Mutating an antibody Fv against catechol 2,3-dioxygenase

The target was catechol 2,3-dioxygenase from Chitinophagaceae, possibly a single domain of it.

Target sequence: MVISHIALYVSDLKRSTAFYAGVLQLQPLEEPFKLGIHSWFSLGDRCQLHLIAGARQVPALHINHHLALRTDKFDNYLERLTENSIEYFTPDHQPNTVSVRPDGIRQVFFQDPDGYWLELNDEPLT

Starting Fv, numbered sequentially along each chain (H: marks heavy, L: light, and target residues have no prefix): VH: DVQLQESGPSLVKPSQTLSLTCSVTGDSDPRNPWSWIRKFPGNRLEYMGYVVGKTITIYNPSLKSRISITRDTSKNQYYLDLNSVTTEDTATYYCANGKFDYWGQGTLVTVSA VL: DIVLTQSPATLSVTPGNSVSLSCRASQSVKKYLHWYQQKSHESPRLLIKYASTRESGIPSRFRGRGRGTRFRLSINSVETEDFGMYFCQQKNYLSATFGGGTKLEIK

Predicted structure:
């Protein structure tokens, strides 16, 4: 079996759509419901991110509970986070600091509009 | 380098729609946001909103019911429509990139009977 | 909504003297505060980004400082080309807000 999609329950669909499309530059996808409560993005390899409107309260999540995305444009995305006034962290919450894994991979952690944790890293795509 | 140029009418009557075009050269990436800003006669700047991608927009809440920002991907052009204008909408209108480090020259739009 | 309050509204100075312009935010914007210059009949020009980082091509006489809710733009030894409007700004992926501006004029 393979990952089909990841769904996030969000409190403000327009806000979250702006974050994932504008800050992370994920490719928007058409979705079949057409009810104004879904926003879909490609994560590559037929994997998708689904935003679903209707969340009233999203609980605080631990940083170890996160979605990790790899990119060959790591430094460009760090700049985009800063340009959009988004702090990023090490796993132990040091602000605006890049962590380096024991295998040499650079990584940062940051939160989406509802407080869901994301990791961005420079692990090779191939 | 990125270059931006605003164009459109310099005079609009009250209750009509103000329509402006921003033409962009040197940047073809649709994932970059493009913003509209206006400067009132008293030198106050107001951020109006942006478009990113094909249809993703965020507007200043004070303008939300009157504003539309759109794009033509084939022409690398961005459009501002502001409905139901009044004399209080008289301003110099600018387009800018998402970083606000490139601005158009500005176009003065006067709303008068 | 974040409100940026600039003071003074007008600042008169003789060329060669130094000035300091103030910007206060209604809530913390951390380091994410930017400064723009706008001369008569020109578009705004980015001077300082992230409170203290000069944009490329900006003379070293312009210096920004601050964090949180209180920010200042200093201009050492003002030159005649520096007269005009100065705006502070904050932005994120949803919106931007400009301060009311400080007019720097010749004494």
């Amino acid at each position: 079996m393979v990952i089909s999609h990841i769904a996030l329950y969000v409190s403000d669909l327009k806000r979250s759509t702006a974050f994932y499309a504008g800050v992370l530059q994920l490719q928007p996808l058409e979705e079949p419901f057409k009810l104004g409560i879904h926003s879909w993005f490609s994560l590559g390899d037929r994997c998708q991110l689904h935003l679903i409107a209707g969340a009233r309260q999203v609980p605080a999540l631990h940083i170890n509970h996160h979605l990790a995305l790899r990119t060959d444009k790591f430094d460009n995305y760090l700049e985009r986070l800063t340009e959009n006034s988004i702090e990023y962290f090490t796993p132990d919450h040091q602000p605006n600091t890049v962590s380096v894994r024991p295998d040499g991979i650079r990584q940062v952690f940051f939160q989406d509009p509802d407080g869901y944790w994301l990791e961005l890293n420079d692990e090779p795509l191939t | 380098d990125v270059q931006l140029q605003e164009s459109g009418p310099s005079l609009v009557k009250p209750s009509q729609t103000l329509s402006l075009t921003c033409s962009v050269t040197g940047d073809s990436d649709p994932r970059n946001p493009w913003s509209w800003i206006r400067k009132f006669p008293g030198n106050r700047l107001e951020y109006m909103g942006y478009v990113v991608g094909k249809t993703i927009t965020i507007y200043n809440p004070s303008l939300k019911s009157r504003i539309s920002i759109t794009r033509d991907t084939s022409k690398n052009q961005y459009y501002l429509d502001l409905n139901s204008v009044t004399t209080e909408d008289t301003a110099t209108y600018y387009c800018a990139n998402g970083k606000f480090d490139y601005w158009g020259q500005g176009t003065l739009v006067t709303v008068s009977a | 909504d974040i409100v940026l309050t600039q003071s003074p509204a007008t600042l008169s100075v003789t060329p060669g003297n130094s000035v300091s312009l103030s910007c206060r935010a209604s809530q913390s914007v951390k380091k994410y505060l930017h400064w723009y210059q706008q001369k008569s009949h020109e578009s705004p020009r980015l001077l300082i980004k992230y409170a203290s980082t000069r944009e490329s091509g900006i003379p070293s006489r312009f210096r920004g400082r601050g964090r949180g809710t209180r920010f200042r733009l200093s201009i050492n030894s003002v030159e005649t080309e520096d007269f005009g409007m100065y705006f502070c700004q904050q932005k994120n992926y949803l919106s931007a807000t400009f301060g009311g501006g400080t007019k720097l004029e010749i004494k």

All structures and outcomes here came from computation, not measurement.

The first mutant, L:Lys31Phe with L:Tyr93Arg, was probably a far weaker binder than the starting design. L:Lys31 had only grazed the target, but L:Tyr93, in CDR-L3, had rested against Arg15, Ala18, Phe19, Val23, Asn84 and Pro113. No reliable pose emerged. Plausibly this largely nonpolar pocket resisted a charge, especially beside Arg15.

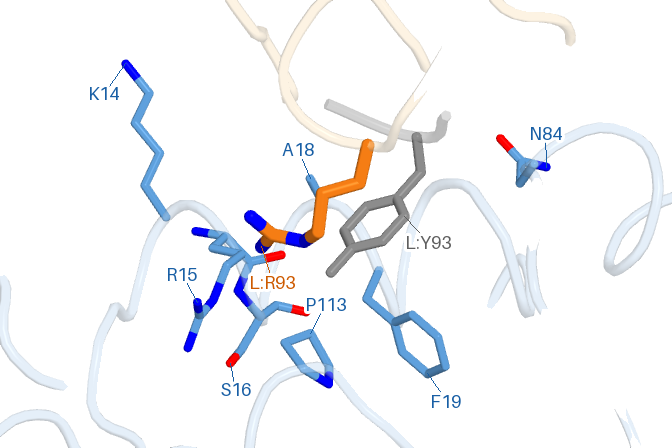
L:Tyr93Arg overlaid on the earlier pose near Arg15, Ala18 and Phe19, with the old side chain gray, the new orange and target residues blue. Throughout, dashed lines are the polar contacts of just the one model drawn; some don't hold up in repeat predictions, and the text doesn't count them.

The H:Arg31Asp and L:Tyr32Trp mutant was judged to have worse predicted binding. The short aspartate in CDR-H1 nearly lost Gln25, against which arginine had packed. The tryptophan in CDR-L1 kept Ser85 and added Thr82 and Glu87, so wider contact there did not ensure a better design.

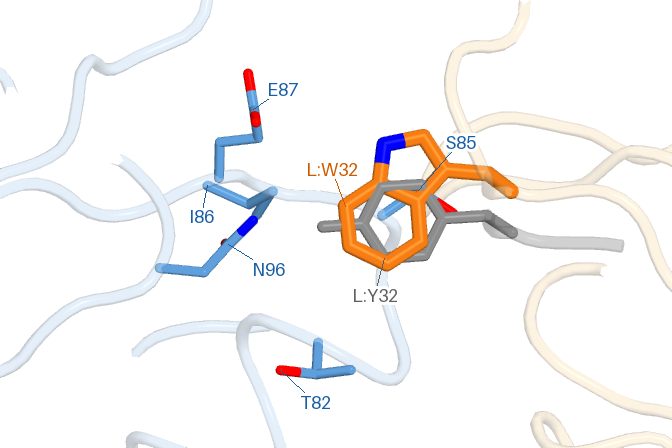
L:Tyr32Trp beside Thr82, Ser85 and Glu87.

Together, L:Tyr50Gln and L:Tyr93Asp were predicted to be severely detrimental to binding. They removed the CDR-L2 ring lying on Thr82 and Glu83 and the ring in the Phe19 pocket, and the complex could not be modelled with confidence. The pocket perhaps disliked either charge, though the second mutation confounded that reading.

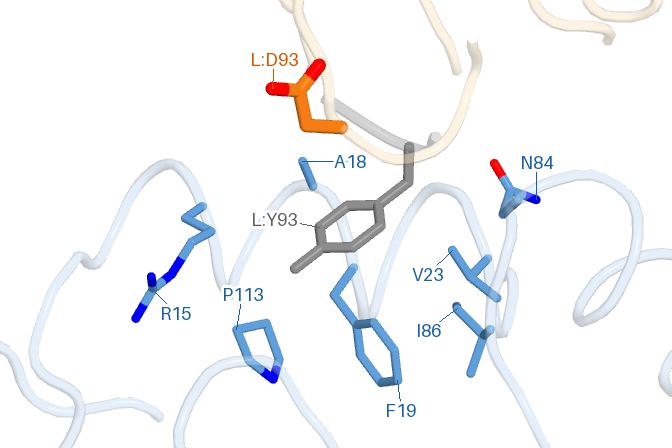
L:Tyr93Asp overlaid on the earlier pose near Arg15, Phe19 and Val23.

H:Pro33Tyr with H:Asp101Thr presumably made a superior binder, and this became the working design. Proline had made no lasting contact, whereas tyrosine packed against Arg80 and Asn84 and hydrogen-bonded to the Gly22 backbone, bridging two target helices. The H:Arg31 backbone also gained a bond to Arg80. Position H:101 had no steady contact either way, making the tyrosine the likelier contributor.

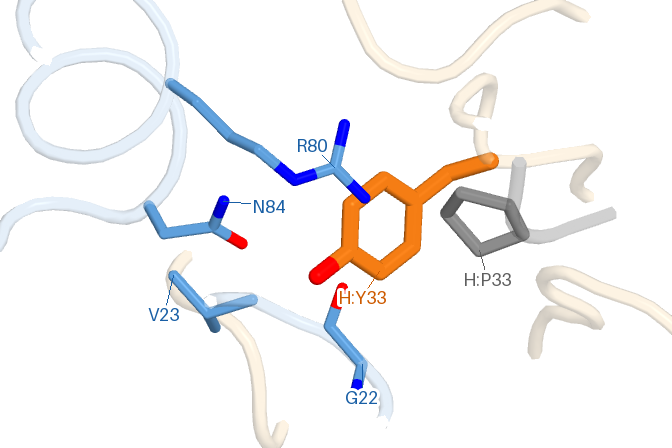
H:Pro33Tyr among Gly22, Val23, Arg80 and Asn84.

For the H:Arg31Trp and L:Tyr32Ser mutant, the modelled interface bound far worse. Tryptophan preserved the packing on Gln25 and the backbone bond to Arg80. Serine, however, traded the ring's packing on Ser85 and Glu87 for a hydrogen bond to Ser85, which may have been poor compensation for the lost surface.

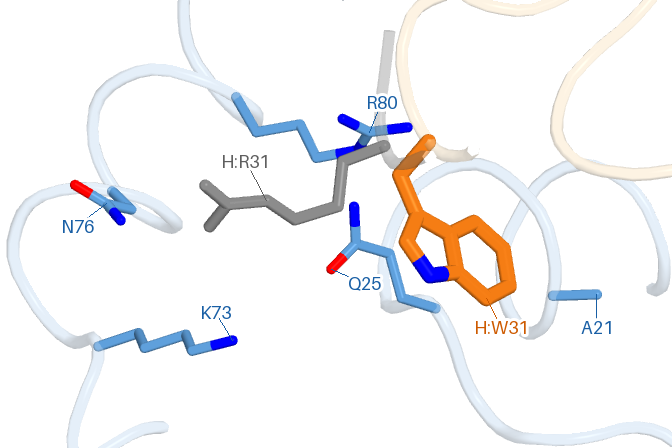
H:Arg31Trp near Gln25 and Arg80.

Versus the working design, the H:Gly53Phe and L:Tyr93Phe mutant was probably the stronger binder, and both mutations were kept. Where glycine had offered no side chain, the CDR-H2 phenylalanine covered Ala21 and the loop of Gln25, Leu26, Gln27 and Pro28. L:Phe93 stayed in the pocket without a hydroxyl, exchanging Ile86 for Arg15 and Pro113. Either ring could have helped by burying nonpolar surface.

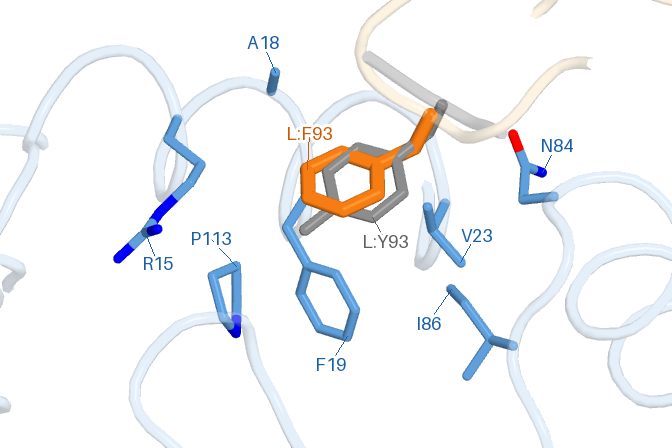
L:Tyr93Phe amid Arg15, Phe19, Val23 and Pro113.

Computed binding for H:Arg31Thr with H:Asn32Glu was judged about equivalent, and the working design stood. Threonine still packed against and hydrogen-bonded to Gln25, and kept the backbone bond to Arg80. Glutamate turned a marginal contact with Arg80 into a salt bridge without evident net gain, perhaps because such pairs must compete with water.

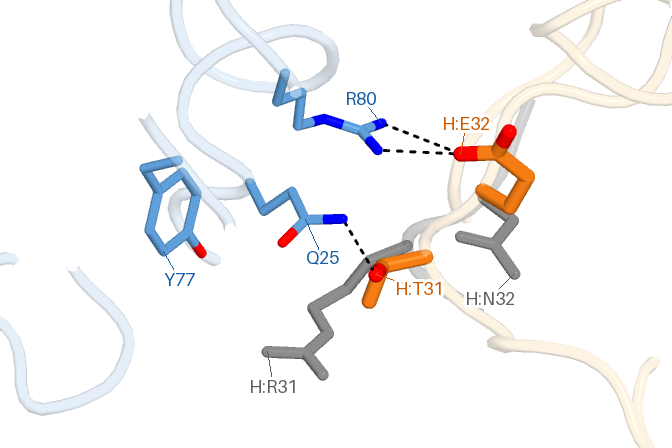
H:Arg31Thr and H:Asn32Glu near Gln25, Tyr77 and Arg80.

H:Thr57Ser with L:Tyr50Pro was predicted to be roughly neutral for binding and was not retained. Serine brushed Lys14 as threonine had, and proline took over the packing on Thr82, suggesting that an aromatic ring was dispensable there. L:Lys91 lost its bond to the Glu83 backbone, while L:Tyr32 gained one to Asn96.

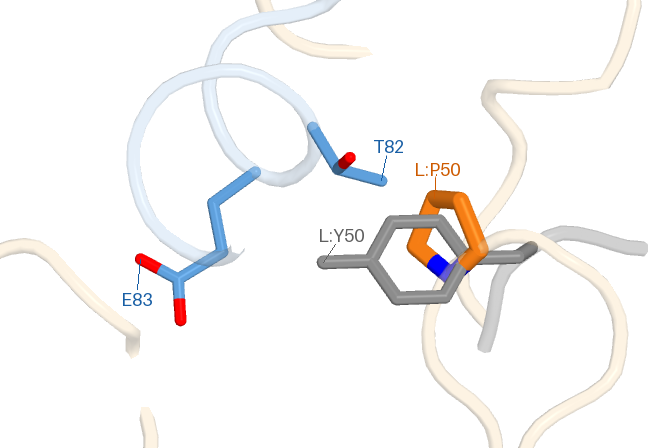
L:Tyr50Pro beside Thr82 and Glu83.

L:Lys30His with L:Phe93Tyr presumably left the binder far inferior to the working design. Tyrosine touched the same pocket residues as phenylalanine, but the shorter, mostly uncharged histidine lost both the packing and the salt bridge that lysine had made with Glu87. That loss seemed the likelier cause, although the restored hydroxyl could have contributed.

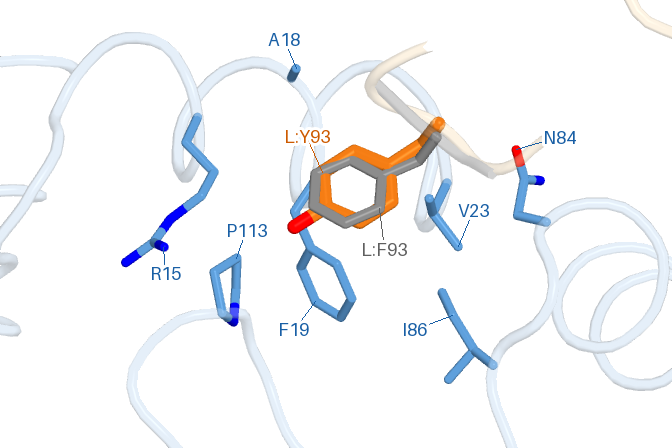
L:Phe93Tyr among Arg15, Ala18, Phe19 and Val23.

With H:Phe53Met and H:Ile56Gln, the interface was expected to bind worse. Of the stretch that phenylalanine had covered, methionine held only Gln25. Glutamine kept Ala21 and reached Ala18, but gave up Thr17 and Pro28. Flexible side chains apparently fitted this helix and loop less well than a ring and a branched hydrocarbon.

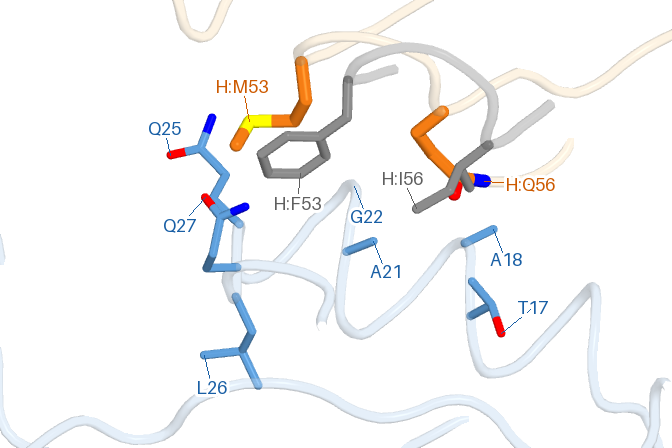
H:Phe53Met and H:Ile56Gln near Ala18, Ala21 and Gln25.

The H:Phe53Lys and H:Ile58Trp mutant was probably weaker than the working design. Lysine retained Ala21 and Gln25 but, like methionine, left Leu26 through Pro28 uncovered, again suggesting the value of a broad ring. Tryptophan lay against Lys14 and Arg15 instead of Ala18, and H:Tyr33 lost a hydrogen bond to Asn84.

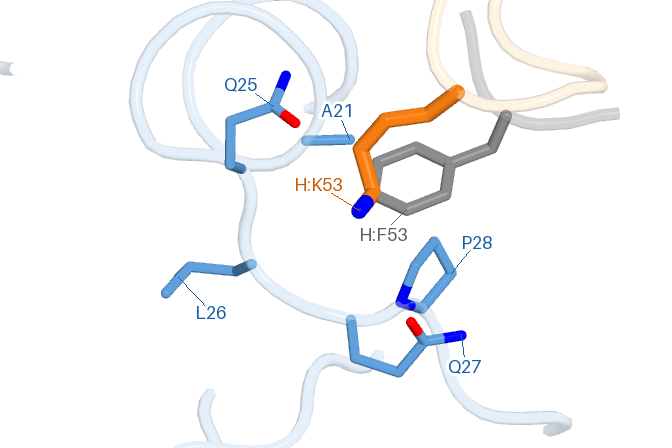
H:Phe53Lys beside Ala21 and the Gln25 to Pro28 loop.

Predicted binding for H:Ile58Val with L:Phe93Leu was judged worse. The smaller valine scarcely reached Ala18. Leucine kept Arg15, Ala18 and Phe19 but lost Val23, Asn84 and Pro113, and the L:Lys91 bond to the Glu83 backbone disappeared. Both replacements were nonpolar, so the shortfall was likely one of size and shape.

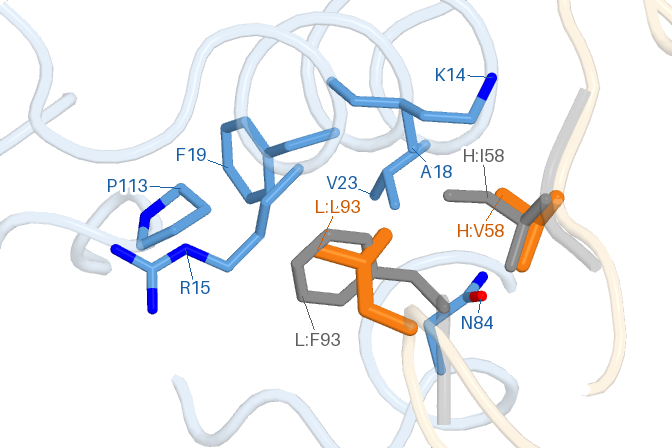
L:Phe93Leu and H:Ile58Val near Arg15, Ala18 and Phe19.

H:Trp34Arg with H:Thr101Lys was predicted to benefit binding, and both entered the working design. Neither position, in CDR-H1 and CDR-H3 respectively, contacted the target consistently before or after, so the contacts did not explain the gain. Effects on loop shape or overall charge were only possibilities.

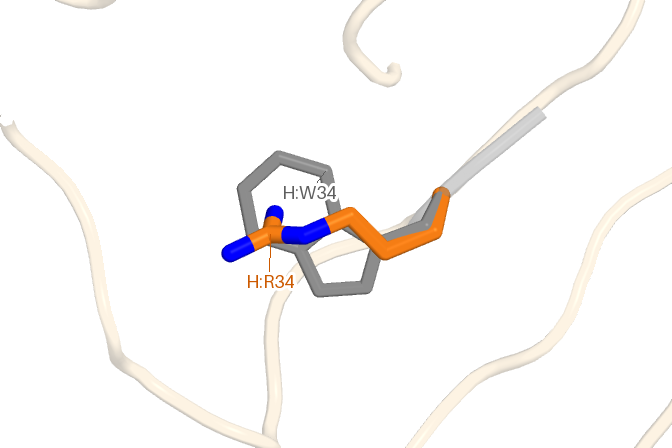
H:Trp34Arg, with no target residue near enough to be drawn.

L:Lys31Val with L:Asn92Asp presumably left binding on par with the working design, which was kept. Valine lost a glancing contact with Asn96, and aspartate skimmed Asn84 and Ser85 just as asparagine had. These peripheral positions seemed to tolerate changes of charge.

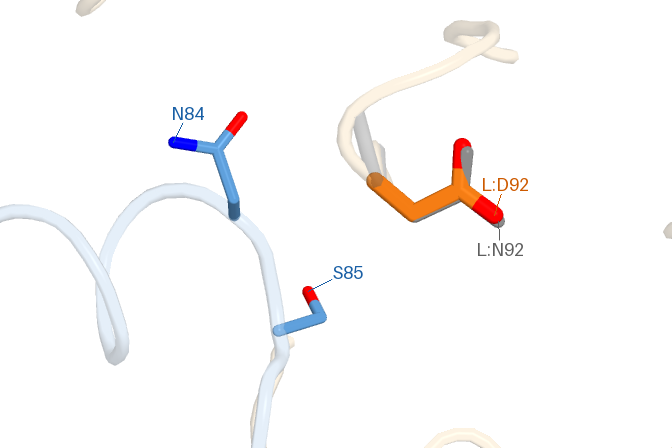
L:Asn92Asp beside Asn84 and Ser85.

For the H:Ile56Val and L:Phe93Ile mutant, the modelled interface bound worse. Valine kept Thr17 and Ala21 but fell short of Pro28, while isoleucine touched only Phe19 and Asn84. Hydrogen bonds from H:Thr57 to Lys14 and from L:Lys91 to Glu83 also vanished. As with leucine, an aliphatic side chain apparently underfilled the pocket.

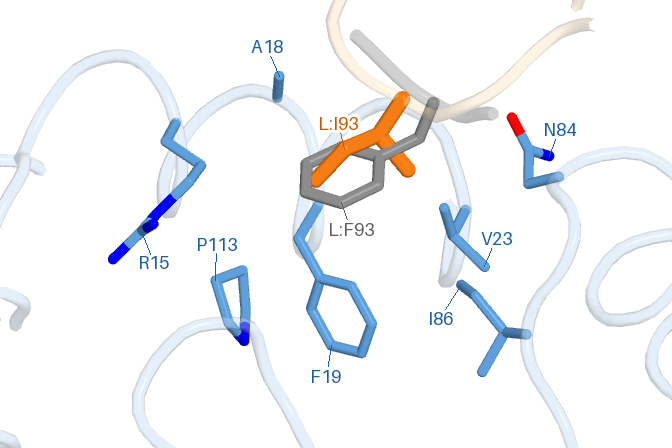
L:Phe93Ile near Phe19, Val23 and Asn84.

The best design overall carried H:Pro33Tyr, H:Trp34Arg, H:Gly53Phe, H:Asp101Lys (by way of threonine) and L:Tyr93Phe. Its interface was modelled confidently, and it was predicted to bind far better than the starting design.

Final sequence: VH: DVQLQESGPSLVKPSQTLSLTCSVTGDSDPRNYRSWIRKFPGNRLEYMGYVVFKTITIYNPSLKSRISITRDTSKNQYYLDLNSVTTEDTATYYCANGKFKYWGQGTLVTVSA VL: DIVLTQSPATLSVTPGNSVSLSCRASQSVKKYLHWYQQKSHESPRLLIKYASTRESGIPSRFRGRGRGTRFRLSINSVETEDFGMYFCQQKNFLSATFGGGTKLEIK

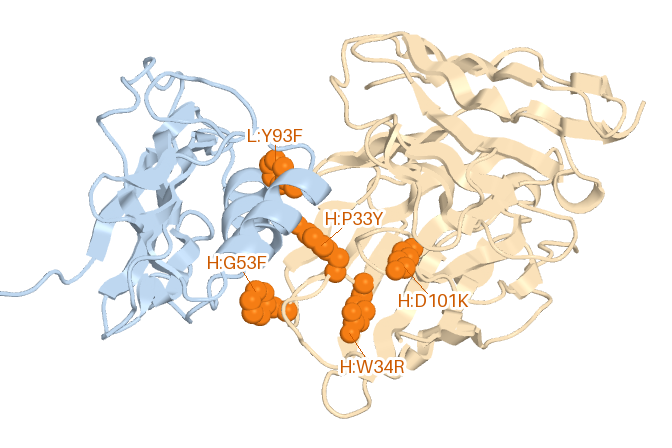
The final complex, with the target pale blue, the binder pale orange and side chains differing from the start as orange spheres.

Because mutations came in pairs, each preference remained an inference. The predictions favored three aromatic anchors: phenylalanine at L:93 in the Phe19 pocket, phenylalanine at H:53 across Ala21 and the Gln25 to Pro28 loop, and tyrosine at H:33 between Gly22, Arg80 and Asn84. Around these they favored isoleucines at H:56 and H:58 along the Thr17 to Ala21 helix, tyrosine at L:32 over Ser85, and lysine at L:30 opposite Glu87. H:Lys99, paired with Glu79 and Glu83, and L:Lys91, bonded to Glu83 and Ser85, also belonged to the interface but were never varied.

The predictions disfavored charged or smaller aliphatic residues at L:93, flexible chains at H:53, shortening either isoleucine, serine at L:32 and losing the Glu87 salt bridge. Above all, they favored well-fitting rings on the target's nonpolar patches, with positive charges facing its glutamates.